Designing an antibody Fv against a GFA family protein from Lelliottia

Target, the Lelliottia GFA family protein: MDLKLSGGCLCGFIRFTAINPVSTHSCSCDICQKHSGCQTAVWLEFHSADVEWTGEGGTPSLYRSSKTSSRAFCVRCGSSLGAIDDAPVTALLSGVFDHNEAVIFSPHAHSFEDMKPDWWRKIMPDTAG

Starting Fv, with heavy chain (HC) and light chain (LC) each numbered sequentially: VH: EVQLVQSGAEVKKPGESLNISCKASGYIFTRFSIAWVRQLPGKGLEWMGIIYIFDSETRYSPSFQGQVTISADKSISTAYLQWRSLKASDSAVYYCARSFLILPLYDLWGRGTLVTVSS VL: QSVLTQPPSVSGAPGQRVTISCAGSSSNIGAGYEVYWYQQLPGTAPKLLIYGNDQRPSGVPDRFSGSKSGTSASLAITGLQAEDEADYYCQSHDDSNLYGGVFGTGTKVTVL

A model of the two together, with the target as the first chain:
Amino acid sequence: MDLKLSGGCLCGFIRFTAINPVSTHSCSCDICQKHSGCQTAVWLEFHSADVEWTGEGGTPSLYRSSKTSSRAFCVRCGSSLGAIDDAPVTALLSGVFDHNEAVIFSPHAHSFEDMKPDWWRKIMPDTAG
Amino acid sequence: EVQLVQSGAEVKKPGESLNISCKASGYIFTRFSIAWVRQLPGKGLEWMGIIYIFDSETRYSPSFQGQVTISADKSISTAYLQWRSLKASDSAVYYCARSFLILPLYDLWGRGTLVTVSS
Amino acid sequence: QSVLTQPPSVSGAPGQRVTISCAGSSSNIGAGYEVYWYQQLPGTAPKLLIYGNDQRPSGVPDRFSGSKSGTSASLAITGLQAEDEADYYCQSHDDSNLYGGVFGTGTKVTVL
Repeated sequence: MDLKLSGGCLCGFIRFTAINPVSTHSCSCDICQKHSGCQTAVWLEFHSADVEWTGEGGTPSLYRSSKTSSRAFCVRCGSSLGAIDDAPVTALLSGVFDHNEAVIFSPHAHSFEDMKPDWWRKIMPDTAG
Repeated sequence: EVQLVQSGAEVKKPGESLNISCKASGYIFTRFSIAWVRQLPGKGLEWMGIIYIFDSETRYSPSFQGQVTISADKSISTAYLQWRSLKASDSAVYYCARSFLILPLYDLWGRGTLVTVSS
Repeated sequence: QSVLTQPPSVSGAPGQRVTISCAGSSSNIGAGYEVYWYQQLPGTAPKLLIYGNDQRPSGVPDRFSGSKSGTSASLAITGLQAEDEADYYCQSHDDSNLYGGVFGTGTKVTVL
């Protein structure tokens, strides 16, 4: 059985289907903040072969952010979609998925939590008992 | 064939260490998580913990935190459940099950490993 | 420790309908988490029976059905058959453990 997900950019020019995420994690590093415009980003990672770009715009526009990774976005509306790594892994932002309220979107791992602002912990209390 | 093959039954004494294994075949191991489930004799199923194979993150039920270690070796598609020092109360059947990250969607189970700890 | 409570046993004659309750709370089923059901035949590993509250995997007969309402879930078996004699477990996430599910207490189904 396959876990199939779908999503796209704000304007619908870039769309995708993706199966069987290998990771759901949050990241608050400064690069993720600059990319998403949010102080924490939640990523779903896939093997790149499991992501199919299905929209009118084909594959997203890319910004080469390192020797191994590119940042994916919609040229038409500016939506940040993800990061594509040469390894090959495609990470997609949880916010671009069509039905992103399901439990699979809850992170099992968190990176750079020390870069979260102090007020974040006041409104998002620790869930550990 | 898509399967989880668990190591064979173990007979141990209290205080001994143990490492039982769960070998995956027929699917891409790193696409899934592996959960461990204990079943005490004549009792129900107890979730022990999980490993997310892609990033090797582990999480444990509070009841099992510090009691066992869950790990995996990606190169041989194998997950492990380990004890440093067995107790008689560890006598049980231990199952591994595949899931889709944190979802308790366990669509593939090993046949179980019977562990007997007696003096 | 969070618990999904099931009756210890239910019984029915062949051809009858039986139901198995799974009583949860606001921290699990009542928080909107999906319910999963497993069948464990005697001496065997558990097998996925229902996922996503009411979905059947390929190969599971349509006489098995799941439902969820409020803080509780239910598994129904219609047309009860001798091979349905097994232990049945519900499972759902709980707020105390979002990384895996908590199992229900288990129900033995006896076919008379």

Every structure and every shift in binding described here comes from prediction, not from measurement.

1. Problem: What does HC F54E/D55E/R59H do in CDR-H2? Solution: It is predicted to impair binding, so the starting design remains the current lead. Originally, HC Phe54 rests on target Val22, while HC Asp55 and Arg59 hydrogen-bond to target His108. The variant cannot be placed reliably, and although losing those interactions is a plausible cause, no single change can be blamed.

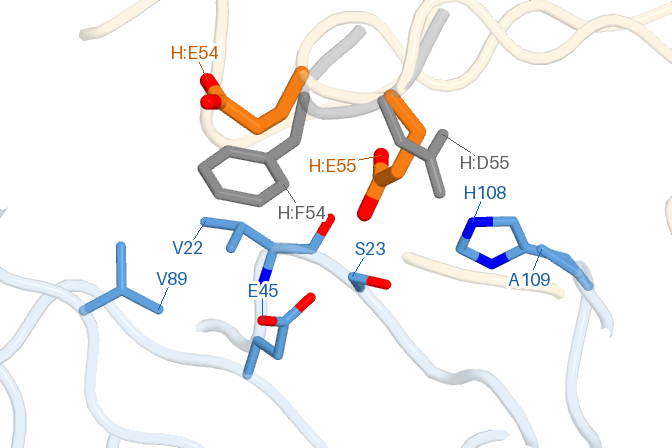
HC F54E/D55E is overlaid on the earlier pose, with old side chains gray, new ones orange and target residues, including Val22, Glu45 and His108, blue. These views use one predicted model apiece and draw its polar contacts as dashes; only those that persist from model to model count as bonds in the text.

2. Problem: How does HC I102Y fare in CDR-H3? Solution: The calculation disfavors it, and it is dropped. HC Ile102 makes a hydrophobic contact with target Val103, whereas the tyrosine variant finds no dependable binding position. A large ring may be too bulky here.

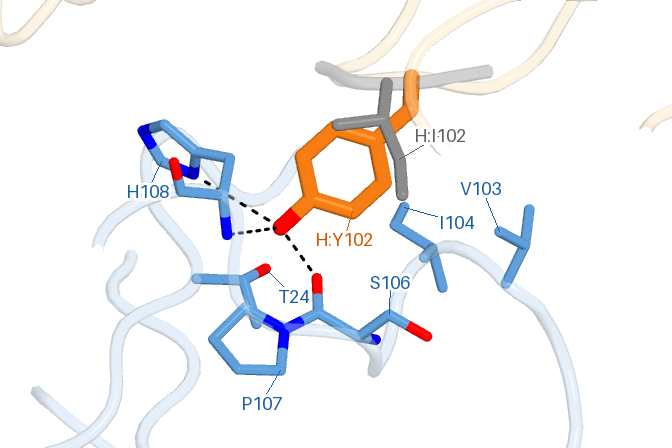
HC I102Y is shown with target Val103, Ile104 and His108.

3. Problem: What about HC L101F, one residue earlier? Solution: Predicted binding is impaired, so leucine stays. HC Leu101 lies against target Pro21, Val22, Ser23 and Ile104. With phenylalanine the modelled complex becomes uncertain, perhaps because a broad, rigid ring cannot fit that space.

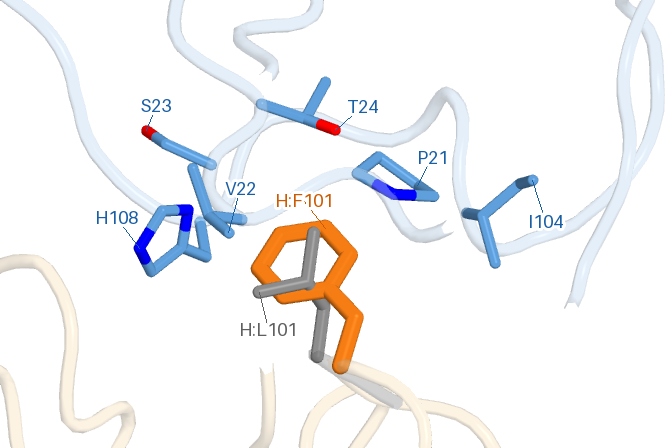
HC L101F appears beside target Pro21, Val22, Ser23 and Ile104.

4. Problem: What follows from HC S99D in CDR-H3 with LC D95S in CDR-L3? Solution: The pair is disfavored by the calculation and set aside. Neither original residue touches the target consistently, and the variant has no trustworthy placement, so contacts do not explain this result.

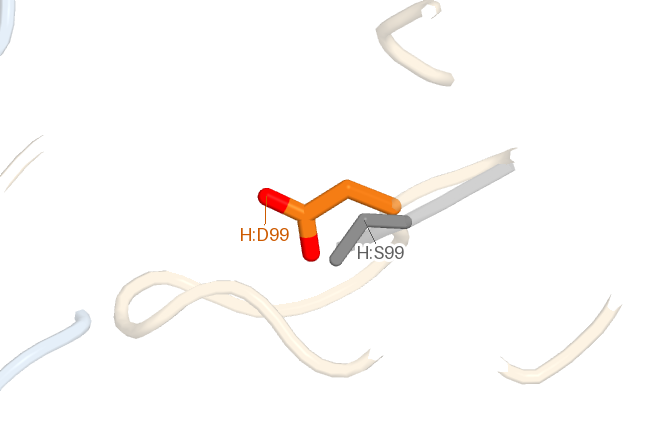
HC S99D is overlaid on the earlier pose, with no target residue near enough to draw.

5. Problem: What does HC D55Y do on its own in CDR-H2? Solution: It is predicted to improve binding and enters the current lead. HC Asp55 hydrogen-bonds to target His108; tyrosine instead lies against target Ser23 and Glu45 and hydrogen-bonds to the latter. A neutral hydrogen-bond donor probably suits that acidic neighbor better than another carboxylate. Elsewhere, HC Phe32 gains target Asn20, while HC Glu57 loses target His108 and Ala109 and HC Leu103 loses target Val103.

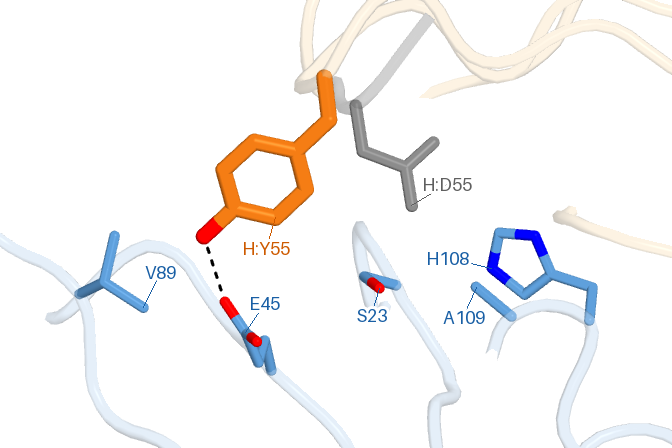
HC D55Y is shown with target Ser23, Glu45 and His108.

6. Problem: How does CDR-H3 respond to HC F100Y/L101S/I102V? Solution: The calculation disfavors the combination, and the current lead stands. There, HC Phe100 covers target Met1, Asp2 and Leu3, HC Leu101 meets target Pro21 through Ser23 and Ile104, and HC Ile102 touches target Val103 and His108. The variant's placement is unresolved. Shrinking adjacent hydrophobic side chains may remove packing that this pose needs.

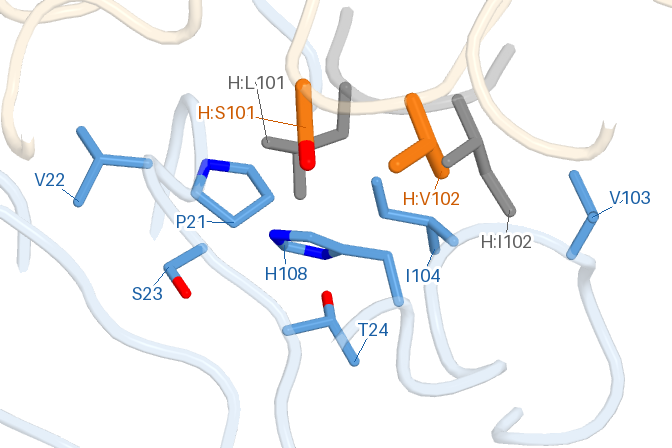
HC L101S/I102V appears with target Pro21, Val22, Val103 and Ile104.

7. Problem: What comes of HC F32R/I102V, spanning CDR-H1 and CDR-H3? Solution: Predicted binding is essentially unchanged, and neither change is kept. HC Arg32 trades the phenylalanine's contact with target Asn20 for a hydrogen bond to the target Met1 backbone, while HC Phe100 picks up target Asn20. HC Val102 keeps target Val103 but loses His108. These gains and losses seem to cancel.

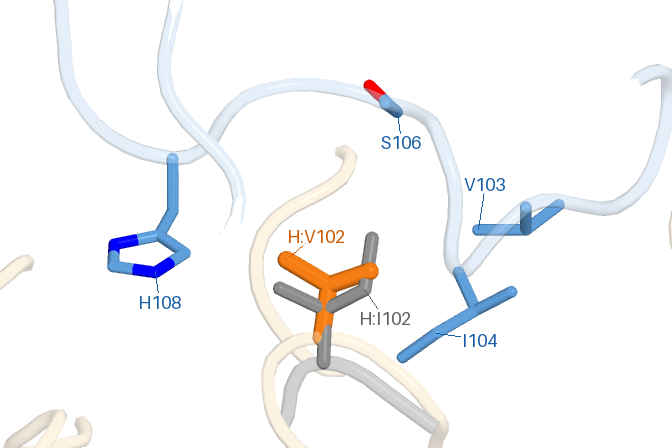
HC I102V is shown near target Val103, Ile104 and His108.

8. Problem: And HC F32M/F100H/L103S, in the same loops? Solution: It is predicted to impair binding severely and is discarded. In the current lead, HC Phe32 touches target Asn20, HC Phe100 covers the target's N-terminus, and HC Leu103 contacts target Leu3 and Ile104. No reliable complex emerges for the variant. Polar replacements may suit this hydrophobic patch poorly, though their effects cannot be separated.

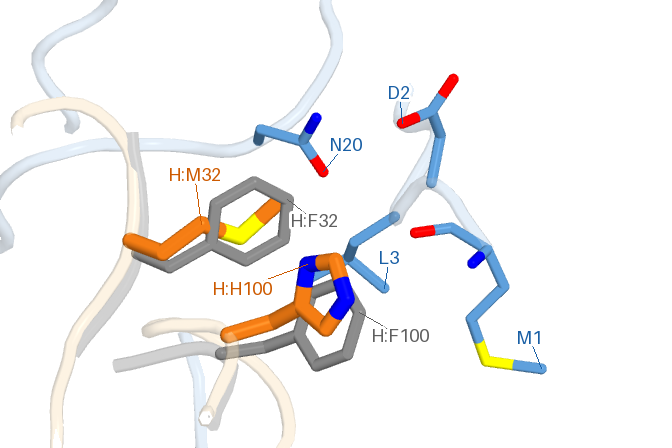
HC F32M/F100H is overlaid on the earlier pose beside target Met1, Asp2, Leu3 and Asn20.

9. Problem: What happens with HC F32R/Y52N and LC Y33T, across CDR-H1, CDR-H2 and CDR-L1? Solution: This set is favored by the calculation and becomes the current lead. HC Arg32 again exchanges target Asn20 for the Met1 backbone. HC Tyr52 on target His108 gives way to an asparagine grazing target Val22, and LC Thr33 only brushes target Val103, where tyrosine makes full contact. The Fv shifts: HC Phe54 gains target His47, HC Tyr55 gains target Val22, HC Arg59 loses its bond to target His108, and target Pro21 passes from HC Leu101 to Ile102. Smaller side chains may permit this reseating.

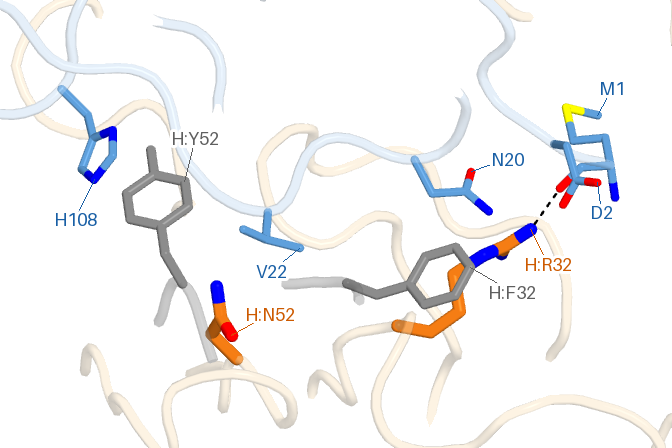
HC F32R/Y52N is shown with target Met1, Asn20, Val22 and His108.

10. Problem: What does HC F100Y/L101S do to CDR-H3 in this setting? Solution: Predicted binding improves, and both changes are carried forward. HC Phe100 only packs against the target's N-terminus, whereas tyrosine hydrogen-bonds to the backbone of target Met1 and Leu3 and touches Leu3, Asn20 and Pro21. HC Leu101 by now contacts just target Val22, which serine also reaches. LC Glu34 gains a hydrogen bond to the target Val103 backbone. The contrast with round 6 may reflect the shifted pose or the retained HC Ile102.

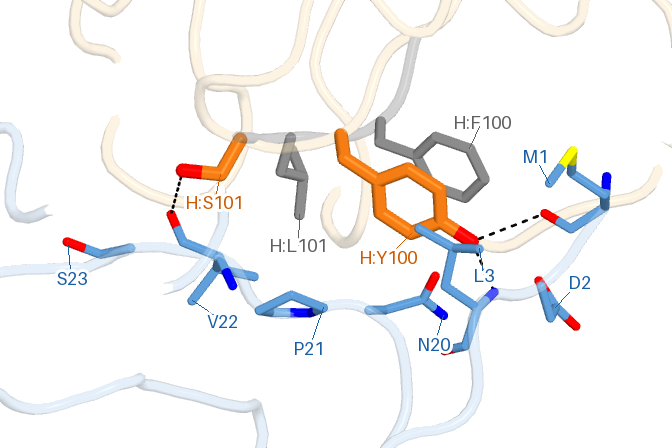
HC F100Y/L101S appears with target Met1, Leu3, Asn20, Pro21 and Val22.

11. Problem: What if HC R32F/Y55D and LC T33Y restore the starting residues at those loop positions? Solution: The calculation strongly disfavors this, so the current lead is retained. Replacing HC Arg32 removes its bond to the target Met1 backbone and its salt bridge with target Asp2. HC Asp55 hydrogen-bonds to target Ser23 and His108 instead of Glu45, LC Tyr33 regains target Val103, and the pose moves. The new contacts apparently cannot replace those lost.

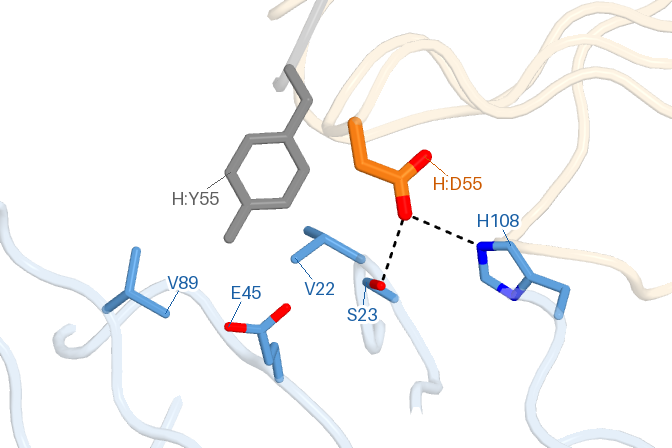
HC Y55D is shown with target Ser23, Glu45 and His108.

12. Problem: How does HC S99G/I102V affect CDR-H3? Solution: It is predicted to improve binding and is adopted. HC Ile102 touches target Ile104 and His108; valine settles against target Pro21, Ser23 and Ile104, its backbone hydrogen-bonding to target His108. HC position 99 has no stable contact either way, and the salt bridge from HC Arg32 to target Asp2 is among the losses. Glycine may help the loop adjust, but neither change is tested alone.

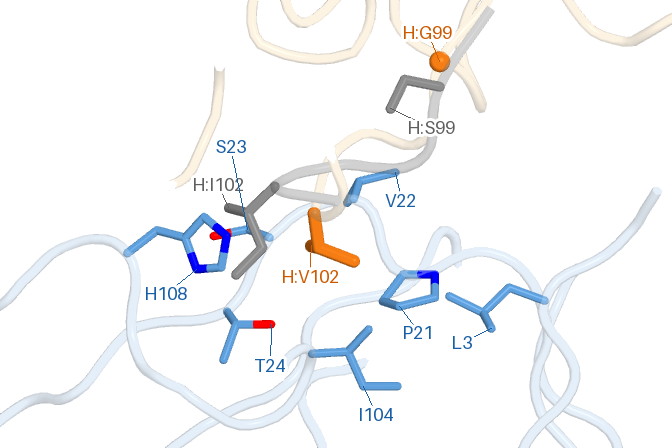
HC S99G/I102V appears with target Pro21, Ser23, Ile104 and His108.

13. Problem: What is the effect of HC F54I in CDR-H2? Solution: Predicted binding is sharply impaired, and phenylalanine stays. HC Phe54 spans target Val22, His47 and Val89, while isoleucine misses Val89. HC Tyr55 picks up that residue and HC Arg32 regains its salt bridge, without rescuing the design. The ring's reach and flat shape probably matter beyond hydrophobicity alone.

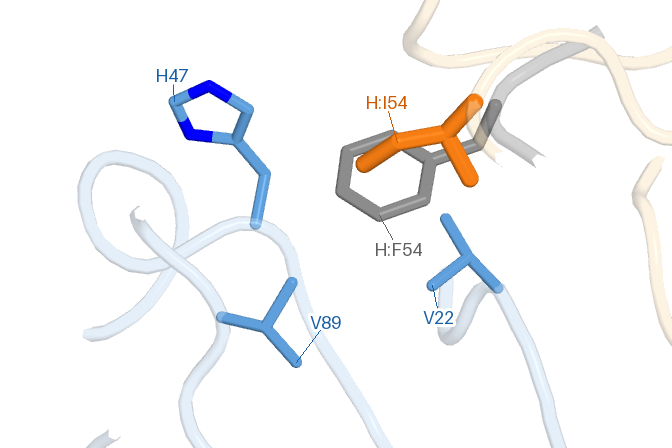
HC F54I is shown with target Val22, His47 and Val89.

14. Problem: What does HC Y106I do near the end of CDR-H3? Solution: The calculation is about neutral, and the current lead is unchanged. Neither tyrosine nor isoleucine makes lasting contact with the target, consistent with a tolerant position.

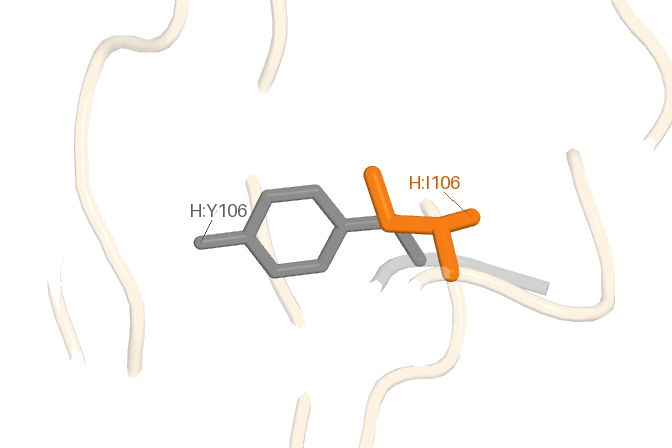
HC Y106I is shown with no target residue close enough to draw.

15. Problem: What if HC Y106I comes with LC A31G/N97D, in CDR-L1 and CDR-L3? Solution: The combination is favored by the calculation and kept. None of these positions steadily contacts the target, before or after, so the effect is presumably indirect. HC Arg31 gains target Asn20, HC Asp107 gains target Met1 and LC Tyr51 gains target Leu3, while LC Leu98 loses target His108. Round 14 suggests that the LC changes contribute, alone or together with HC Ile106.

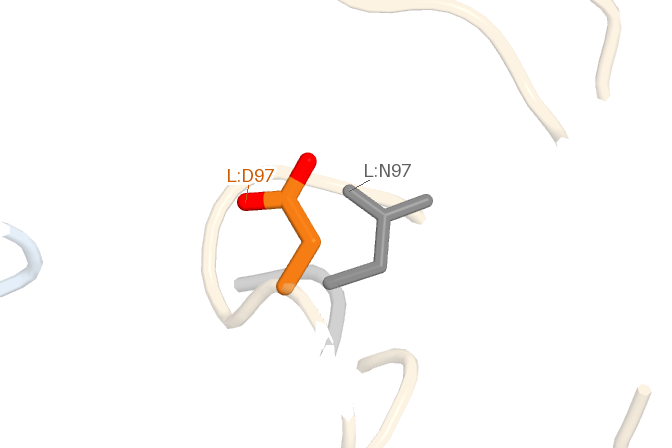
LC N97D is shown with no target residue close enough to draw.

The best design overall carries HC F32R/Y52N/D55Y/S99G/F100Y/L101S/I102V/Y106I and LC A31G/Y33T/N97D. It is predicted to bind far better than the starting Fv, with a confidently modelled interface.

Final Fv: VH: EVQLVQSGAEVKKPGESLNISCKASGYIFTRRSIAWVRQLPGKGLEWMGIINIFYSETRYSPSFQGQVTISADKSISTAYLQWRSLKASDSAVYYCARGYSVLPLIDLWGRGTLVTVSS VL: QSVLTQPPSVSGAPGQRVTISCAGSSSNIGGGTEVYWYQQLPGTAPKLLIYGNDQRPSGVPDRFSGSKSGTSASLAITGLQAEDEADYYCQSHDDSDLYGGVFGTGTKVTVL

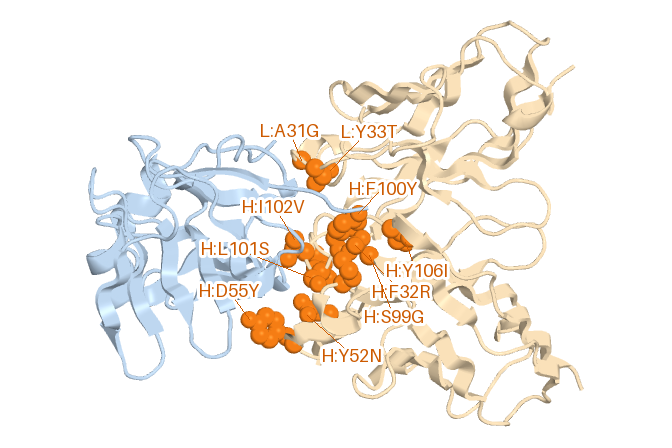
The whole final complex shows the target in pale blue, the binder in pale orange and side chains that differ from the start as orange spheres.

What, then, does this target want? In CDR-H2, the predictions favor an aromatic ring at HC 54 across target Val22, His47 and Val89, and a tyrosine at HC 55 hydrogen-bonding to target Glu45. Single changes support both preferences.

In CDR-H3, the evidence comes mostly from combinations. It favors HC Tyr100 for packing and backbone hydrogen bonding at the target's N-terminus, and compact HC Ser101 and Val102 along target Pro21 through Thr24, though only in the shifted pose. Hydrophobic HC Leu103 covers target Val103 and Ile104. Around this core, the model has HC Arg31 forming a salt bridge with target Asp50, LC Tyr51 against target Met1 and Leu3, and LC Tyr99 hydrogen-bonding to target Thr24 and His108, although no round varies these residues.

The predictions disfavor isoleucine at HC 54 and, in the starting pose, large rings at HC 101 or 102. They also disfavor the sets that introduce acids at HC 54 or 55, or put histidine at HC 100 with serine at HC 103. Since the same change can fare differently in another combination, it is worth retesting once the pose has moved.